# Mutating a minibinder against an ABM domain-containing protein

The target is an ABM domain-containing protein from Alphaproteobacteria.

Target sequence: MQARLFMMTLGPGMRDVATAIANEAYQTSKGMPGFVSATYMIFDEAGGEYGSLTVWKTEADANAAAEKLTPWVMQKIGDKFKSPPVIRLAEIHEPA

Starting binder: NKEVEEHAEAYVEFLKRALNKLREAKAEGEKLDEWIEAYFDAHKQFELGMVRLLEKSGLSEEEKEEELKKMREDFEEFKKEIEKIKQ

Predicted complex (target, then binder):
């Protein structure tokens, strides 16, 4: 399985914007092939740092998700980023 | 066809917004390297997304080649503008 990590910084006062983006991202992601799960995280509300960890069955599924979601998030709120966003793909190790 | 046009418009707007952000970051004394890297990564996803949309579009091979050529030309211009901002 593959993970997609996305992190953004929006500055203070942006929680409602961040959660609305997460809700839309979830609706898109859950309809895509190979979707397993999504976790949306609030790292620092005062500084406006938010992220998501989504899990996909295969690397190809995770790549397809990135190809759809990255243009979308840049179009939706790219102007609001206070620092460069982080987007990482990673293989998941399941512990024995 | 409509999804291709919307994606192409979104890409042009993305490049404009990215240049504006880089100009702001430069004016504020921020390092540009991480911003540039993030925008180059986003460009790759826009291009791959366009390839997928074109494959499903029903457009001719000539029309598909023209859309990708436009996107790549816009990216080359984007890179030139970045160099001006760095000066």

All structures and effects here are computer predictions, and none is confirmed by experiment.

## Isoleucine in place of Leu48

Problem: Leu48, on the binder's second helix, rests against the target's Glu67. Can its isomer stand in?

Solution: The mutation is expected to reduce affinity greatly, so the starting design remains the running best. Ile48 still meets Glu67, and the contacts do not explain the loss.

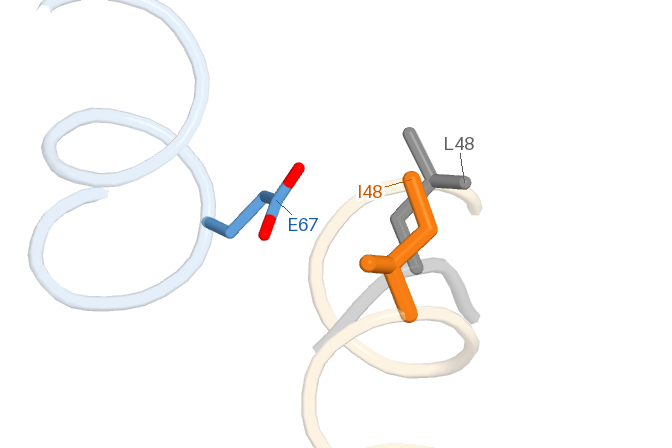
Isoleucine (orange) in place of Leu48 (gray), with target Glu67 (blue). Here and below, any dashes link polar atoms that lie close in one sampled model; a bond that most other predictions lack is treated as absent in the text.

## Glutamate in place of Gln45, leucine in place of Phe46

Problem: Binder Gln45 touches target Ala66, Thr70 and Pro71 and hydrogen-bonds to the Glu67 backbone, while binder Phe46 meets Pro71. What if both change?

Solution: A large drop in affinity is predicted. The mutant cannot be placed reliably on the target, and neither mutation can be singled out.

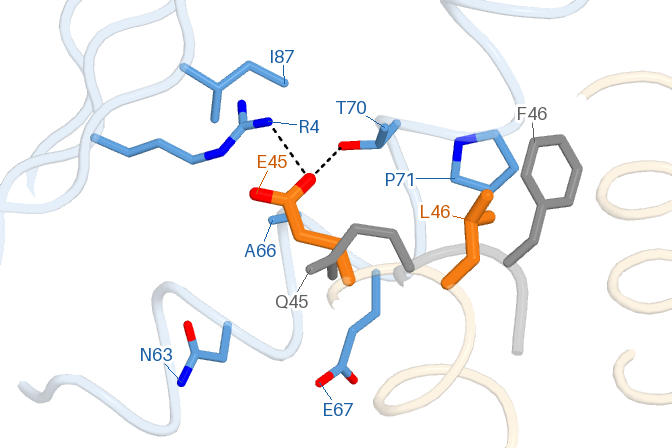
Glutamate in place of Gln45 and leucine in place of Phe46, with target Glu67, Thr70 and Pro71.

## Isoleucine in place of Phe14

Problem: Phe14, on the binder's first helix, leans on target Met74. Does its ring matter?

Solution: Predicted affinity holds steady, and Phe14 stays. Ile14 touches target Met74 and Gln75, suggesting that another nonpolar side chain can serve.

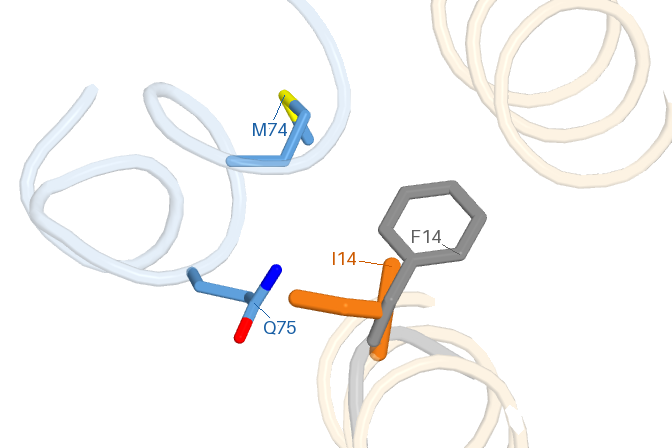
Isoleucine in place of Phe14, with target Met74 and Gln75.

## Leucine in place of Arg17

Problem: Binder Arg17 hydrogen-bonds to the backbone of target Gln75. How does leucine compare?

Solution: Affinity is expected to stay about level, so Arg17 remains. Leu17 lies against target Gly78 and Asp79, perhaps offsetting the lost bond.

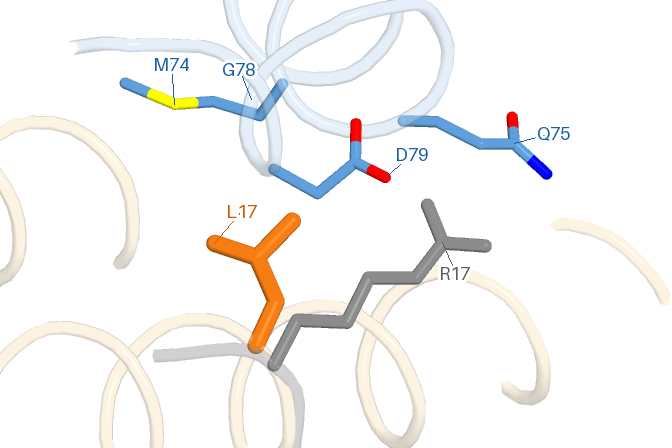
Leucine in place of Arg17, with target Gln75, Gly78 and Asp79.

## Phenylalanine in place of Trp35

Problem: Binder Trp35 covers the target loop from Phe81 to Pro84. What does a smaller aromatic do?

Solution: It is expected to reduce affinity sharply. No dependable binding position emerges, suggesting that this loop needs tryptophan's broad double ring.

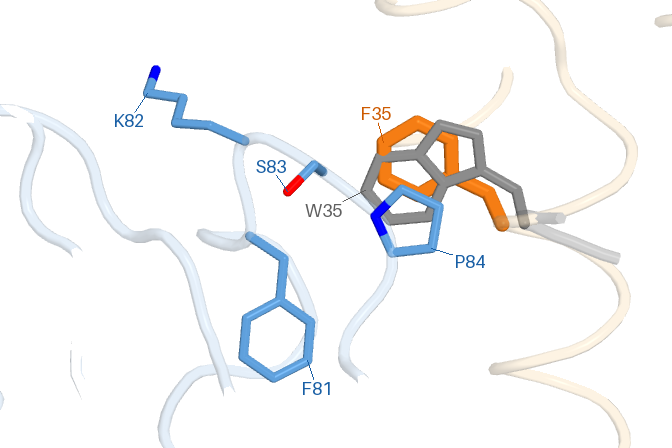
Phenylalanine in place of Trp35, with target Phe81 through Pro84.

## Tyrosine in place of Lys21

Problem: Binder Lys21 hydrogen-bonds to the backbone of target Phe81. How does tyrosine fare?

Solution: Modelled affinity falls steeply, and the binder's placement becomes uncertain. A rigid ring may be unable to reproduce the flexible lysine's bond.

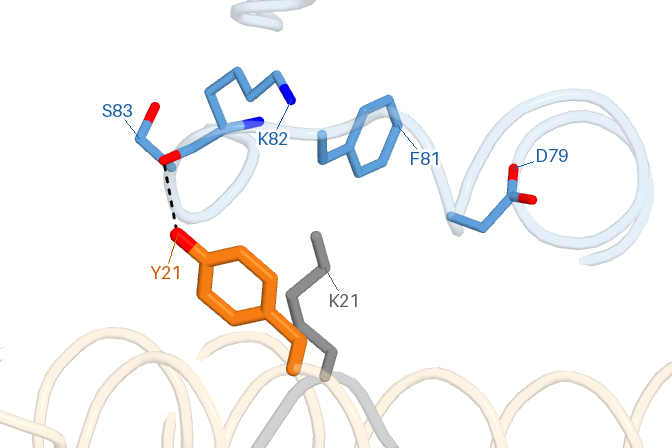
Tyrosine in place of Lys21, with target Asp79 and Phe81.

## Tryptophan in place of Phe14, asparagine in place of Glu34

Problem: Binder Phe14 and Glu34 touch target Met74 and Pro84, respectively. What follows from enlarging one and neutralizing the other?

Solution: The pair is expected to reduce affinity. Both contacts persist, leaving the cause and the responsible mutation unclear.

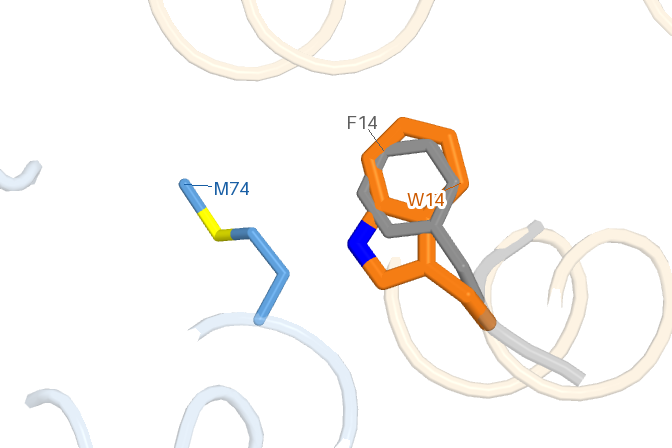
Tryptophan in place of Phe14, with target Met74.

## Tyrosine in place of Phe14

Problem: What happens when binder Phe14, against target Met74, gains a hydroxyl?

Solution: Much weaker binding is predicted. Tyr14 still meets Met74, but its hydroxyl may be costly to bury beside that nonpolar side chain.

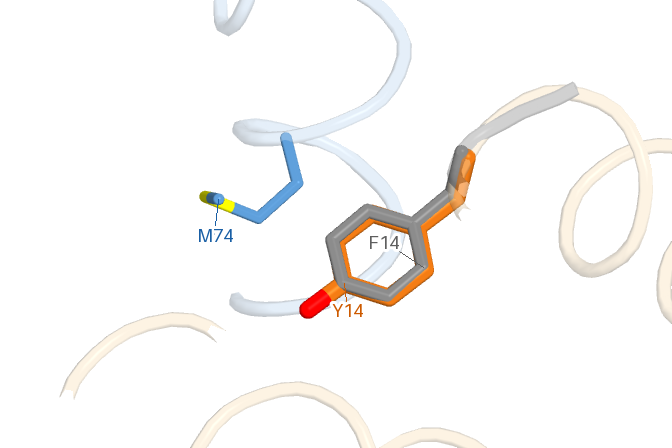
Tyrosine in place of Phe14, with target Met74.

## Methionine in place of Ala42, glutamine in place of Leu48

Problem: Binder Ala42 and Leu48 contact target Met74 and Glu67, respectively. How does this double mutant perform?

Solution: Together the mutations are expected to reduce affinity greatly. Met42 reaches target Thr70, Met74 and Pro85, while binder Gln45 loses target Pro71. Either mutation could be responsible.

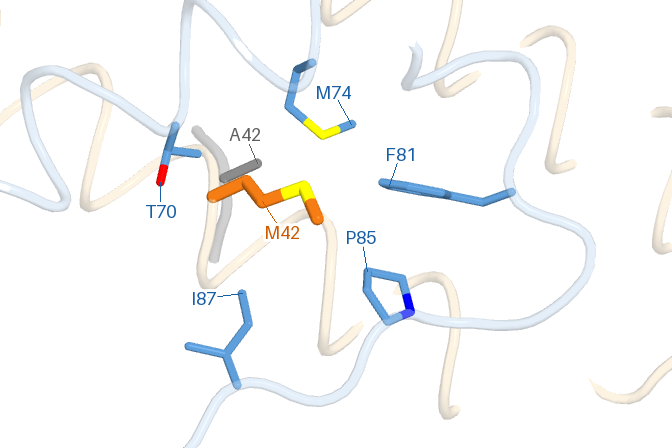
Methionine in place of Ala42, with target Thr70, Met74 and Pro85.

## Phenylalanine in place of Ala38

Problem: Ala38, on the binder's second helix, touches target Pro85. What does a bulky ring do here?

Solution: It is expected to enhance affinity, and this mutant becomes the running best. Phe38 meets target Met74, Phe81, Pro85 and Ile87, probably filling a hydrophobic hollow that alanine leaves open.

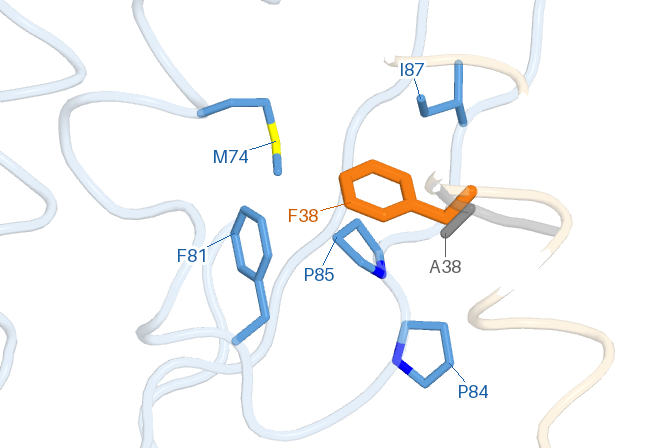
Phenylalanine in place of Ala38, with target Met74, Phe81, Pro85 and Ile87.

## Tyrosine in place of Arg17

Problem: In the running best, Arg17 bonds to the target's Gln75 backbone and touches Asp79. Can tyrosine substitute?

Solution: Predicted affinity declines. Tyr17 contacts only target Gly78, apparently giving up the bond without the Asp79 contact that leucine offers.

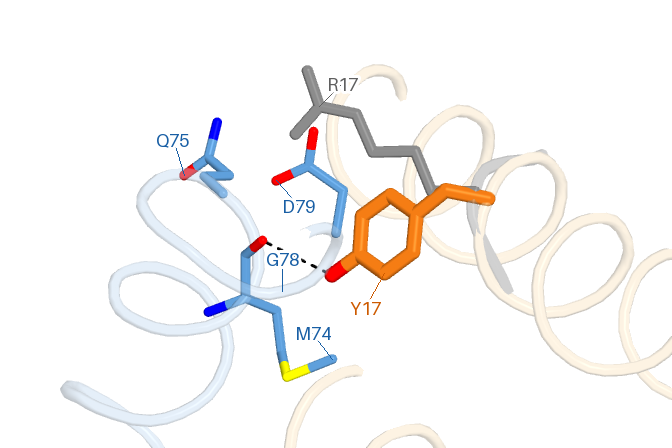
Tyrosine in place of Arg17, with target Gln75, Gly78 and Asp79.

## Glutamine in place of Ala10

Problem: Binder Ala10 sits against target Gln75. Does a longer, polar side chain make a difference?

Solution: Little change in affinity is expected, and Ala10 stays. Gln10 keeps the contact, and binder Arg17 gains a salt bridge to target Asp79 without evident benefit.

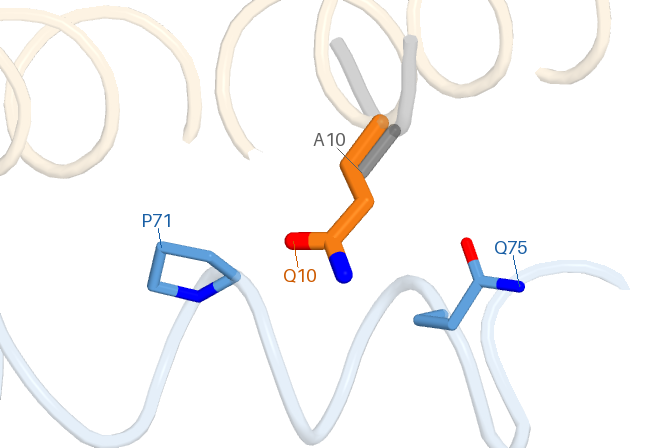
Glutamine in place of Ala10, with target Pro71 and Gln75.

## Glutamine in place of Phe14

Problem: Binder Phe14 still contacts target Met74. How does an amide compare?

Solution: This mutation is expected to reduce affinity. Gln14 also reaches Met74, but like tyrosine it probably brings unwelcome polarity.

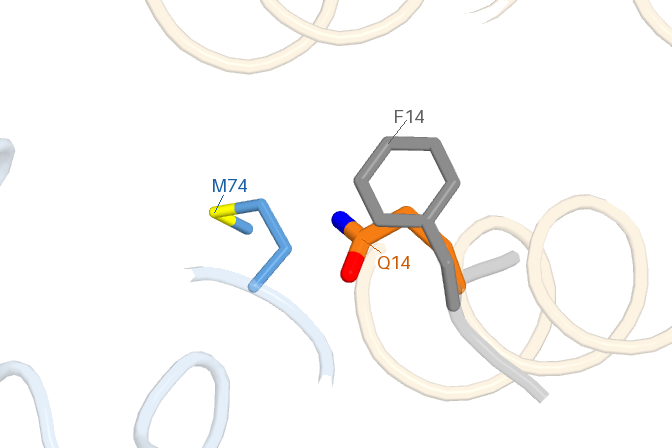
Glutamine in place of Phe14, with target Met74.

## Asparagine in place of Gln45

Problem: Binder Gln45 now touches target Ala66 and Thr70 and bonds to the Glu67 backbone. What if it is one carbon shorter?

Solution: Predicted affinity rises, and Asn45 joins Phe38 in the running best. It contacts all three target residues and hydrogen-bonds to Thr70, a partner that may better suit the shorter amide.

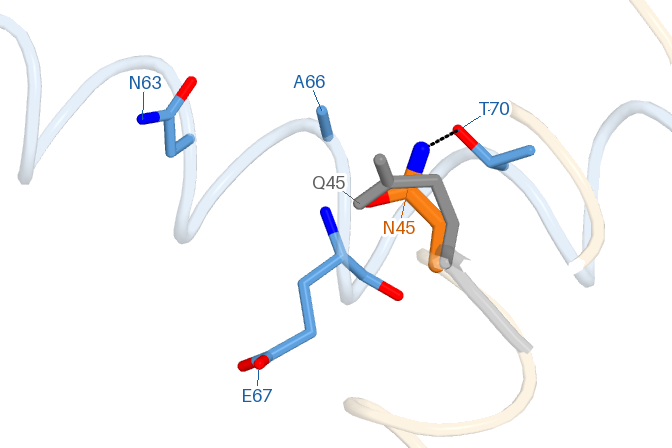
Asparagine in place of Gln45, with target Ala66, Glu67 and Thr70.

## Lysine in place of Glu34

Problem: Binder Glu34 lies against target Pro84. What does reversing its charge do?

Solution: Computed affinity is essentially unchanged, and the mutant is set aside. Lys34 also touches Pro84, a contact that seems indifferent to the sign of the charge.

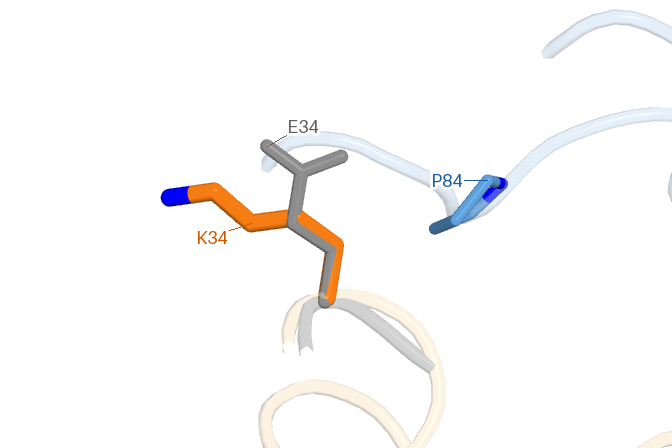
Lysine in place of Glu34, with target Pro84.

## Phenylalanine in place of His7, valine in place of Asn45

Problem: Binder His7 touches target Pro71, while binder Asn45 meets target Ala66 and Glu67 and bonds to Thr70. What if both turn nonpolar?

Solution: The combination is expected to reduce affinity substantially. Phe7 keeps Pro71, whereas Val45 loses Ala66 and the hydrogen bond, and binder Phe38 loses target Ile87. The missing bond is a plausible cause, but neither mutation is tested alone.

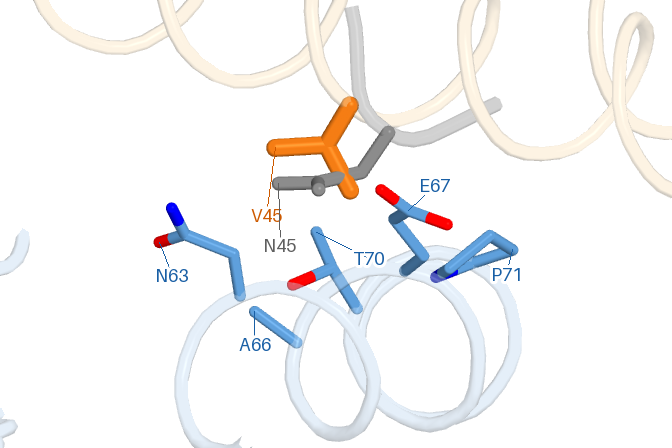
Valine in place of Asn45, with target Ala66, Glu67 and Thr70.

## Lysine in place of Glu34, glycine in place of Leu48

Problem: Binder Glu34 and Leu48 touch target Pro84 and Glu67, respectively. What comes of reversing one's charge and removing the other's side chain?

Solution: The pair is expected to enhance affinity, and both enter the running best. Lys34 keeps Pro84, while Gly48 hardly reaches Glu67. Since lysine alone changes little, glycine probably drives the gain, perhaps by easing crowding near Glu67.

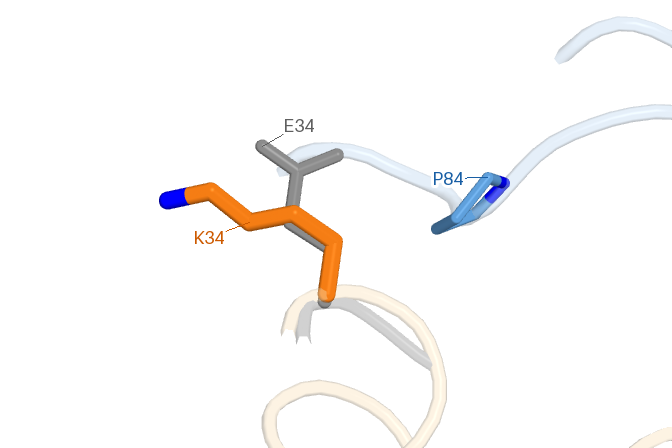
Lysine in place of Glu34, with target Pro84.

## Arginine in place of Ala42

Problem: Binder Ala42 now only grazes target Thr70. How does a long, positive side chain fare?

Solution: Affinity is predicted to be much the same, so Ala42 stays. Arg42 bonds to Thr70 and touches target Met74, but repulsion from the target's nearby Arg4 may cancel the benefit.

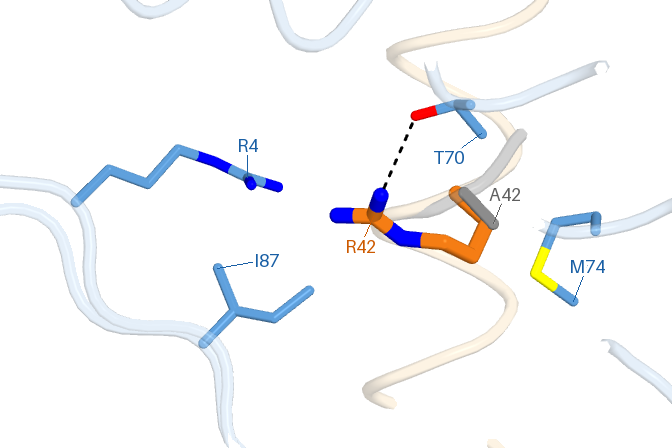
Arginine in place of Ala42, with target Arg4, Thr70 and Met74.

## The final design and what this target wants

The overall best carries Lys34, Phe38, Asn45 and Gly48, which together are expected to enhance affinity greatly over the start.

Final binder: NKEVEEHAEAYVEFLKRALNKLREAKAEGEKLDKWIEFYFDAHKNFEGGMVRLLEKSGLSEEEKEEELKKMREDFEEFKKEIEKIKQ

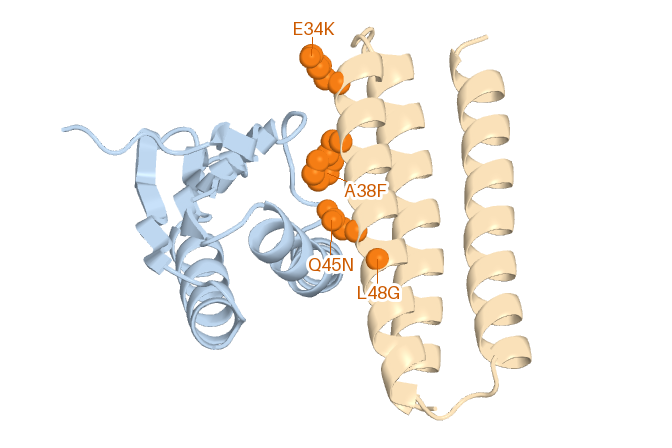
The final complex, with the target pale blue, the binder pale orange and the mutated side chains as orange spheres.

The predictions favor large hydrophobic anchors on the binder's second helix: Trp35 across the target's Phe81 to Pro84 loop, and Phe38 among target Met74, Phe81, Pro85 and Ile87. On the first helix, position 14 suits phenylalanine or isoleucine against target Met74.

Among polar contacts, they favor binder Lys21 bonding to the target's Phe81 backbone and a short amide at position 45 bonding to target Thr70. Binder Arg52 retains its salt bridge with target Glu67, though its value is untested. Glycine appears to suit binder position 48, and position 34 accepts either charge.

The predictions argue against a smaller ring at binder position 35, polar groups at 14, tyrosine at 17 or 21, and isoleucine at 48.